# Side-chain replacements in a nanobody against Arabidopsis FAD synthetase 1

An arginine on a strand of chloroplastic FAD synthetase 1 (RIBF1), from Arabidopsis thaliana, offers a binder three handles: a positive charge, a long side chain to lie against, and a backbone available for hydrogen bonds. Our starting nanobody meets it with both CDR2 and CDR3.

Target sequence: AEGLSPVAGGIVALGKFDALHIGHRELAIQAARIGTPYLLSFVGLAEVLGWKPRAPIVAKCDRKRVLSSWASYCGNIAPVEFEIEFASVRHLNPQQFVEKLSRELRVCGVVAGENYRFGYRASGDASELVRLCKDFGISAYIINSVMDKNQVSVNTEEEDSKSKERGQVSSTRVRHALAAGDVRYVTELLGRPHRVISRTRTQDLTSKRGRISLQTSSLLNLPPGNGVYKACSLIVGDKHPISCKVIVDTSNLYIETEEERFHNSDESQEFQLLGIEFG

Starting nanobody: ELQLVESGGGLVQAGGSLTVSCAASGFTFDTYAMGWSRQAPGKERELVAAITAGGFTYYADTVKGRFTISRDNAKNTLYLQMNSLKPEDTAMYYCAAKPSELGFDISEDEDYWGQGTQVTVSG

Here is the predicted structure of the unmutated complex.
């Protein structure tokens, strides 16, 4: 079909946006400085590549909330995701991929990181992206990697606190920090508290002995590692967040709150989405 | 199920060499980019080298010129040859599988990884 694409005339950030971390946010910010910002995401990778699916870092249903929170960085225009089926593009060489961006999707420009790879077997790099975009009349902007900047410790005698490694912010670091239970560091990498979403039976939202119990199988995205997390918030629908303590173990996630047992949804919905923010 | 098993780590003197390897199973090895990450005590994990399915290589600046990543697709095996080793290279080394076919940052993109193999460089 030759219809106008949803991203026509826009500036498309290229990458894998699984974590929506601060490095991904920077690509969106730079796209927004140039024009209407989009994130180009691929879907269906696990099926095509034969992978077992992994829990995503950000629940699919929560991605729009995260992107909306970036509007203040993006000239009050939240970036929008545009999804492409991976199977439909997996064999394109770099030139064919850029041709698709130009002729089929009608984008005006692209933004990518300096280590970006694209095209079949990752045969294209950032310099080839720039060259090909020029050939097809698309602007291309290569953005330096966002480095993990642990804030310099309280100024003074703590020079050795800078011995913590520095490196690129990455989804790998987010997953590792989550597995270690280091939710404060996860907040720094993401630029927001990590939110876990559970698709929870409404009947299970009733506190029993001061504790709500959820199975880890009901979670839609990656929880932090086993442990006790004292400074959490529980989000039920559009209601105010409720302060809570969360205990994560292999099979279950337990939520303890001292202030208020939240009211069951009284509307016969069998399931509800429950948000749990760590940190 | 995807499995990555690292081996070949050990104790080596500064200036020496060591090869670590990773046996992969449970997926179509030749469609993946593969990489080596390392984590020293008290530090965050860092990517040190990656190799695409087509053979293109990436190295972190801290190891460039000293380390060589390679793959043997017939044996489903990834290698890291480490030369001119320094005490700063002491770390647990992890093999990782990365999607390689489209649209990713080779230094950033997430992967599946193994249990690791310890490399210790003494001065």
């Amino acid at each position: 079909a030759e219809g106008l694409s949803p991203v026509a005339g826009g500036i498309v950030a290229l990458g894998k946006f699984d974590a929506l971390h601060i490095g991904h946010r920077e690509l969106a910010i730079q796209a927004a400085r140039i024009g209407t910002p989009y994130l180009l995401s691929f879907v269906g990778l696990a099926e095509v590549l034969g992978w077992k699916p992994r829990a995503p870092i950000v629940a699919k249903c929560d991605r729009k909330r995260v992107l909306s929170s970036w509007a203040s960085y993006c000239g009050n225009i939240a970036p929008v995701e545009f999804e492409i089926e991976f199977a439909s593009v997996r064999h394109l060489n770099p030139q064919q991929f850029v041709e698709k961006l130009s002729r089929e999707l009608r984008v005006c420009g692209v933004v990518a990181g300096e280590n970006y790879r694209f095209g079949y077997r990752a045969s294209g790099d950032a310099s080839e992206l720039v060259r090909l975009c020029k050939d097809f009349g698309i602007s291309a902007y290569i953005i330096n990697s966002v480095m993990d900047k642990n804030q310099v410790s309280v100024n003074t005698e703590e020079e050795d606190s800078k011995s913590k490694e520095r490196g690129q912010v990455s989804s790998t670091r987010v997953r590792h920090a989550l597995a270690a239970g280091d939710v404060r560091y996860v907040t720094e990498l993401l630029g927001r508290p990590h939110r876990v979403i559970s698709r929870t039976r409404t009947q299970d939202l009733t506190s029993k002995r001061g504790r709500i119990s959820l199975q880890t199988s009901s979670l839609l995205n990656l929880p932090p590692g086993n442990g006790v997390y004292k400074a959490c918030s529980l989000i039920v629908g559009d209601k105010h967040p409720i302060s809570c303590k969360v205990i994560v173990d292999t099979s279950n996630l337990y939520i303890e709150t001292e202030e208020e047992r939240f009211h069951n949804s009284d509307e016969s919905q069998e399931f509800q989405l429950l948000g749990i923010e760590f940190g | 199920e995807l499995q990555l098993v690292e081996s070949g780590g050990g104790l080596v003197q500064a200036g020496g060499s060591l090869t670590v390897s990773c046996a992969a199973s449970g997926f179509t090895f030749d469609t993946y980019a593969m990489g080596w990450s390392r984590q020293a005590p008290g530090k965050e994990r860092e990517l040190v080298a990656a190799i695409t399915a087509g053979g293109f290589t990436y190295y972190a600046d801290t190891v460039k010129g000293r380390f060589t990543i390679s793959r043997d697709n017939a044996k489903n095996t990834l290698y890291l040859q480490m030369n001119s080793l320094k005490p700063e290279d002491t770390a647990m080394y992890y093999c990782a599988a990365k999607p390689s076919e489209l649209g990713f940052d080779i230094s950033e993109d997430e992967d599946y990884w193994g249990q690791g193999t310890q490399v210790t460089v003494s001065g």

All structures and binding outcomes here are computed predictions, not measurements. Each round is compared with the working design, the best variant so far. Numbering runs sequentially along each chain and follows no antibody scheme.

## Round 1: F to E at position 56

The binder's F56, in CDR2, rests against that arginine, target R117. What does glutamate do here?

Prediction: The modelled interface is about as good as before, so F56 stays. E56 forms a salt bridge with R117, which may only compensate for the lost aromatic packing.

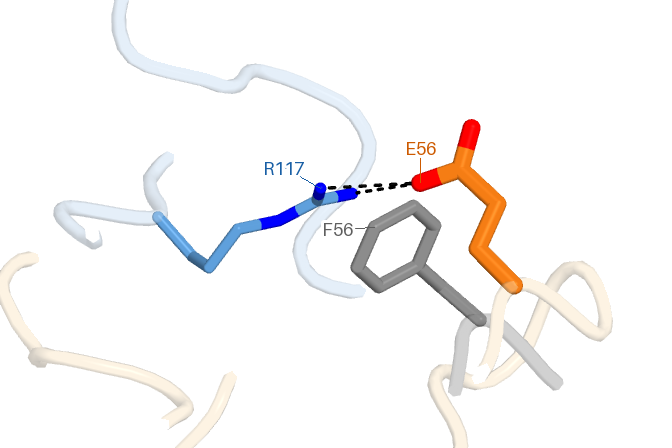
F to E at position 56 beside target R117, with the old side chain gray, the new one orange and target residues blue. Here and below, any dashes link polar atoms that lie close in one sampled model; the text follows the consensus of the predictions, so the two can differ.

## Round 2: E to T at position 108

In CDR3, E108 hydrogen-bonds to target H21, H24 and S171. How does the shorter threonine compare?

Prediction: Modelled binding holds steady, and E108 remains. T108 gives up those bonds but contacts target Q168, S170 and T172, apparently an even trade.

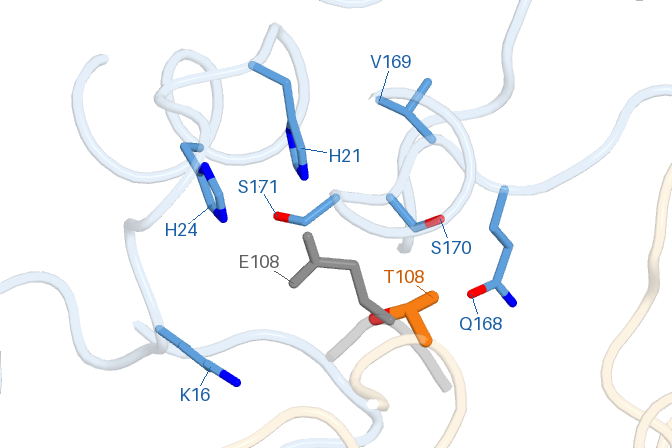
E to T at position 108, near target H21, H24, Q168, S170 and S171.

## Round 3: F to T at position 56

What if threonine replaces the binder's F56 ring against target R117?

Prediction: The variant is predicted to bind more weakly and is dropped. Its placement on the target is too uncertain for contacts to explain why.

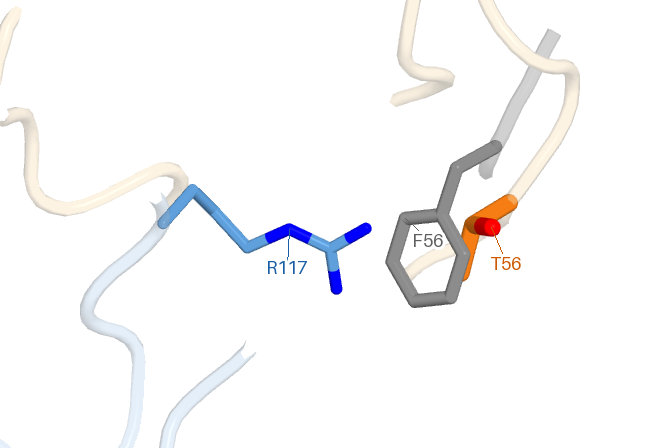
F to T at position 56, beside target R117.

## Round 4: F to S at position 56

And what if serine replaces that same ring against target R117?

Prediction: The modelled interface improves, and S56 enters the working design. Serine only grazes R117, while binder R45, Y58 and E110 gain contacts with target R173, N115 and T172, respectively. Given the glutamate and threonine results, a side chain both small and unbranched may let the binder settle better.

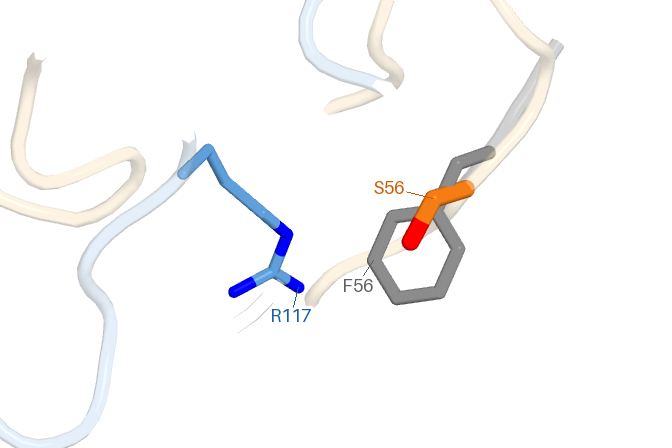
F to S at position 56, beside target R117.

## Round 5: S to I at position 100

CDR3's S100 makes only faint contact with target L45. What comes of a hydrophobic isoleucine?

Prediction: The modelled interface probably deteriorates, so S100 stays. I100 merely brushes target L49 and W51, while binder D111 loses its bonds to target K16 and R54, a possible source of the cost.

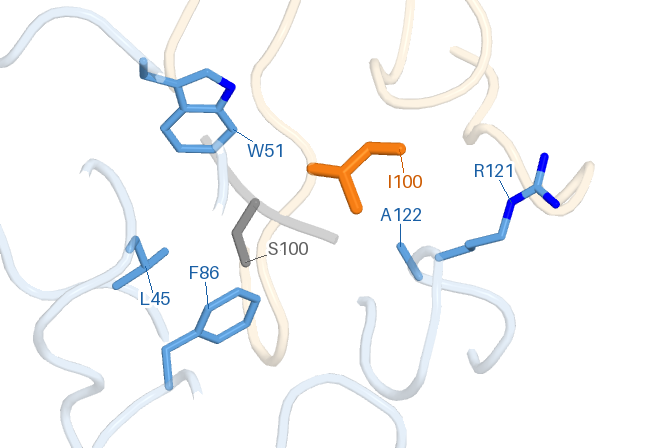
S to I at position 100, near target L45, W51, F86, R121 and A122.

## Round 6: E to Y at position 110

E110, in CDR3, lies against target T172 and bonds to it through its own backbone. How does tyrosine fare?

Prediction: This design is predicted to bind more tightly, and Y110 is carried forward. The tyrosine has no lasting target contact, so the cause is unclear. The benefit may be indirect: in CDR2, S56 and T57 gain hydrogen bonds to target R117, and T52 to target A122.

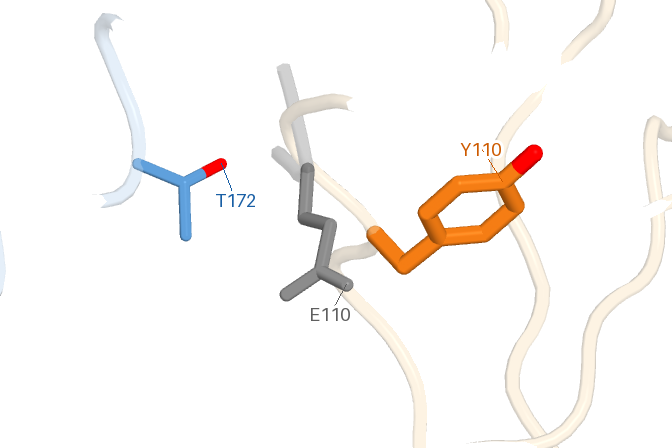
E to Y at position 110, beside target T172.

## Round 7: T to Y at position 31

CDR1's T31 has no consistent partner on the target. Does a large aromatic ring change things?

Prediction: Expected binding is much the same, and T31 stays. Y31 skims target L49 and W51, perhaps too lightly to matter.

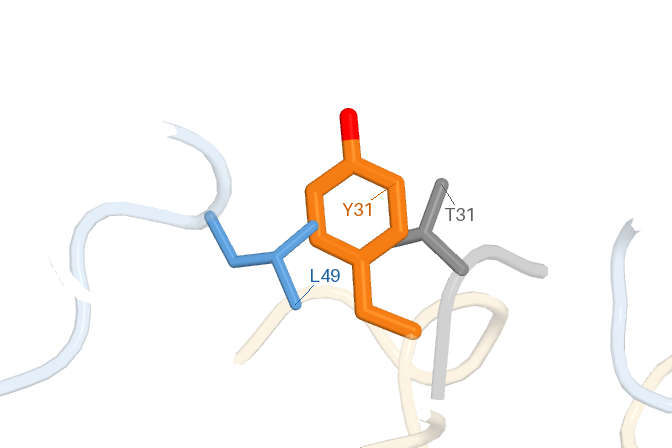
T to Y at position 31, beside target L49.

## Round 8: D to Y at position 111

The binder's D111, in CDR3, forms a salt bridge with target R54. What happens with an uncharged tyrosine?

Prediction: The modelled interface comes out about level, leaving D111 in place. Y111 lies against target K52 and R54 and hydrogen-bonds to the backbone of K52 and P53, plausibly offsetting the lost charge pair.

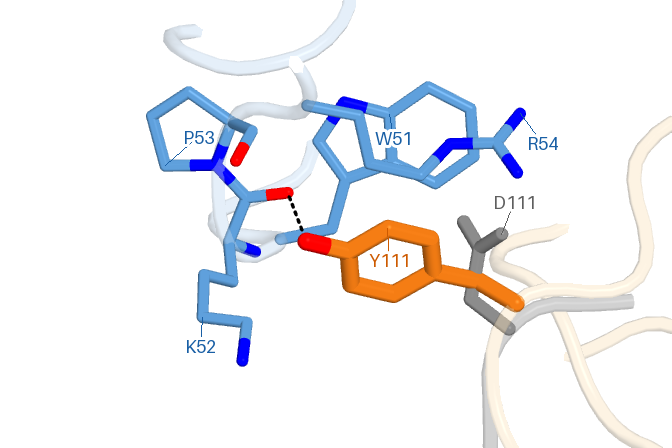
D to Y at position 111, near target W51, K52, P53 and R54.

## Round 9: T to S at position 31

Binder T31 still lacks a stable target contact. What does trimming it to serine do?

Prediction: Little changes in predicted binding, and the replacement is not kept. S31 finds no partner either, which may be why.

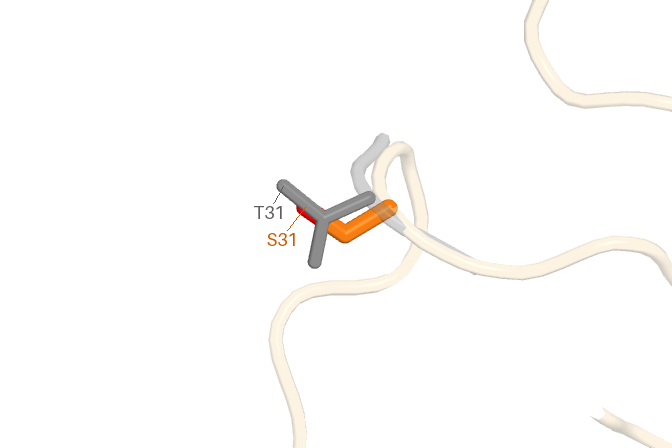
T to S at position 31, with no target residue close enough to draw.

## Round 10: T to L at position 31

What about leucine in place of the binder's unengaged T31?

Prediction: The modelled interface improves slightly, and L31 joins the working design. It nestles against target L49. Leucine seems to make a hydrophobic contact that threonine and serine cannot reach and tyrosine fits less well.

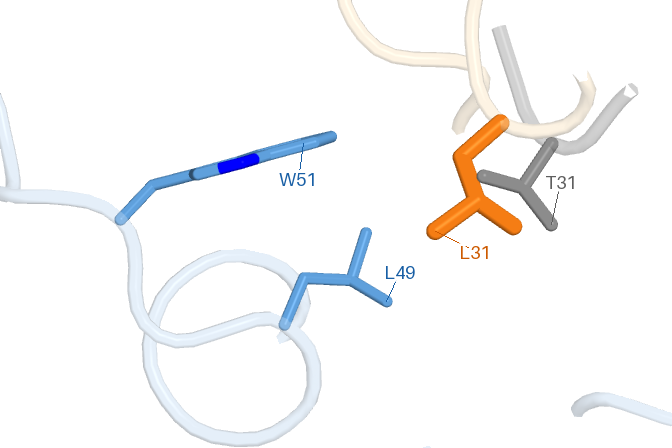
T to L at position 31, near target L49 and W51.

## Round 11: A to D at position 53, D to T at position 105

CDR2's A53 touches target R121 and bonds to it through the backbone. CDR3's D105 touches target N115 and hydrogen-bonds to Q168. What follows from installing aspartate and threonine, respectively?

Prediction: The pair is predicted to bind far more weakly and is discarded. D53 keeps the R121 contacts, while T105 keeps N115 but loses Q168. The binder shifts, breaking its D30 salt bridge to target R121 and its Y32 hydrogen bond to target W51. Either replacement, or both, could be responsible.

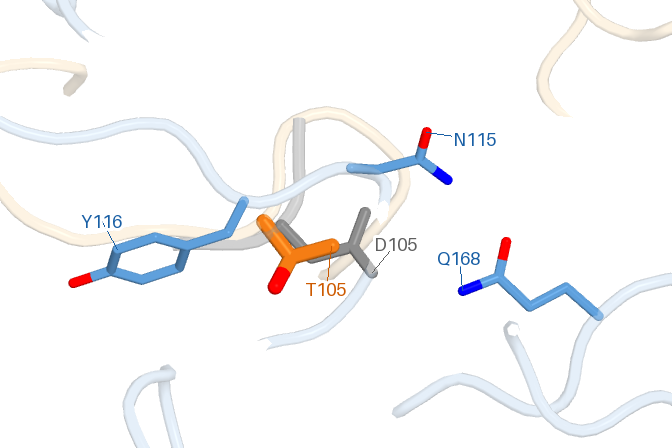
D to T at position 105, near target N115, Y116 and Q168.

## Round 12: T to W at position 52, S to E at position 56, S to H at position 107

In CDR2, T52 hydrogen-bonds to the target backbone at R121 and A122, and S56 to target R117. CDR3's S107 bonds to target N115 and Q168. How do tryptophan, glutamate and histidine compare?

Prediction: The modelled interface deteriorates sharply, and none is kept. W52 loses the backbone bonds, E56 pairs with target R117 but sits near negatively charged D125, and H107 keeps Q168 but loses N115. The binder shifts, possibly from added bulk, though no single replacement can be blamed.

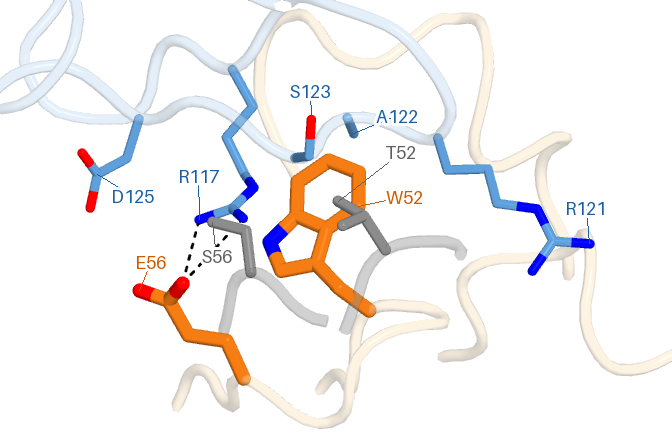
T to W at position 52 and S to E at position 56, near target R117, R121, A122 and D125.

## Round 13: A to S at position 53, Y to W at position 58, E to Y at position 101

CDR2's A53 and Y58 touch target R121 and N115, respectively, while CDR3's E101 forms a salt bridge with target K16. What do serine, tryptophan and tyrosine bring?

Prediction: Computed binding is roughly unchanged, so the working design stands. S53 hydrogen-bonds to R121 and W58 to N115, while Y101 trades the salt bridge for packing against target K16, L45 and F86. Individual gains and losses could be cancelling.

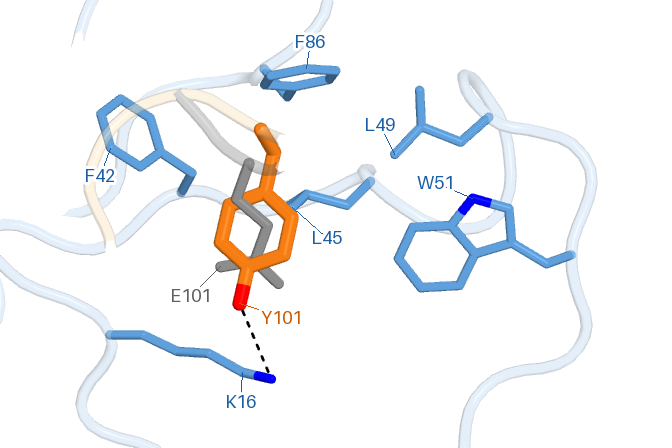
E to Y at position 101, near target K16, L45 and F86.

## Round 14: Y to S at position 110

The binder's Y110 now just grazes target T172. What does serine do in its place?

Prediction: The design is expected to bind more weakly, so Y110 stays. S110 makes no persistent contact, and binder E101 loses its salt bridge to target K16. Tyrosine outperforms both glutamate and serine, perhaps by supporting CDR3's shape, but direct contacts do not explain it.

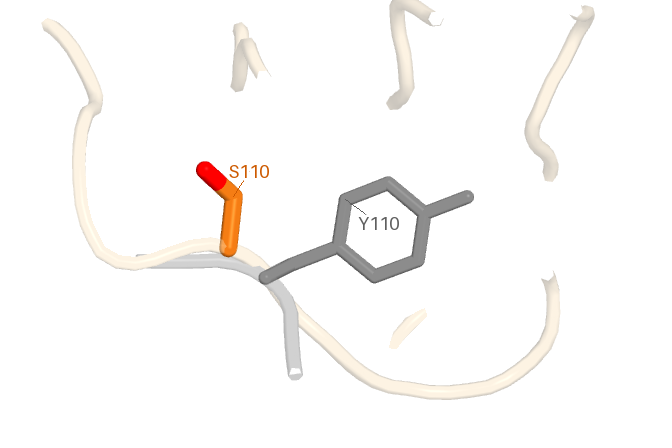
Y to S at position 110, with no target residue close enough to draw.

## What this target wants from a binder

The best design comes from round 10 and is predicted to bind far more tightly than the start. It carries T to L at position 31, F to S at position 56 and E to Y at position 110.

Final nanobody: ELQLVESGGGLVQAGGSLTVSCAASGFTFDLYAMGWSRQAPGKERELVAAITAGGSTYYADTVKGRFTISRDNAKNTLYLQMNSLKPEDTAMYYCAAKPSELGFDISEDYDYWGQGTQVTVSG

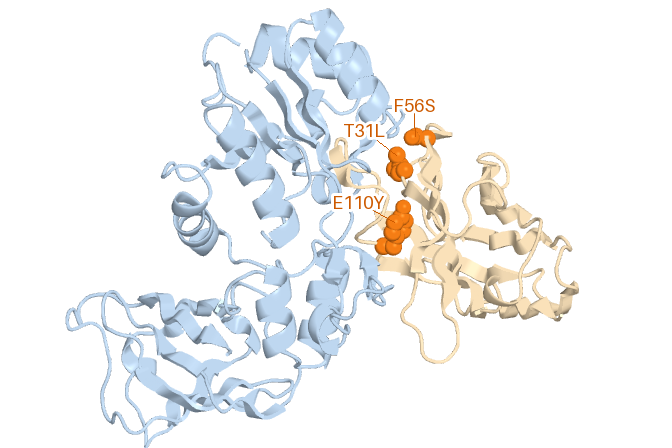
The final complex, with the target pale blue, the binder pale orange and side chains that differ from the start as orange spheres.

CDR3 carries much of the modelled interface. Its L102 sits among target F42, F86, V89 and F97, while its F104 and I106 pair backbone to backbone with target R117 and N115. These binder positions go untested here.

The predictions favor a small, unbranched serine at binder position 56 beside target R117, tyrosine at 110 and, slightly, leucine at 31 against target L49. Binder positions 108 and 111 tolerate the uncharged replacements tried.

They disfavor threonine at 56, serine at 110 and probably isoleucine at 100. The largest predicted losses come from combined replacements at 53 and 105, or at 52, 56 and 107. That suggests keeping compact residues there and preserving their hydrogen bonds to target N115, R117, R121, A122 and Q168.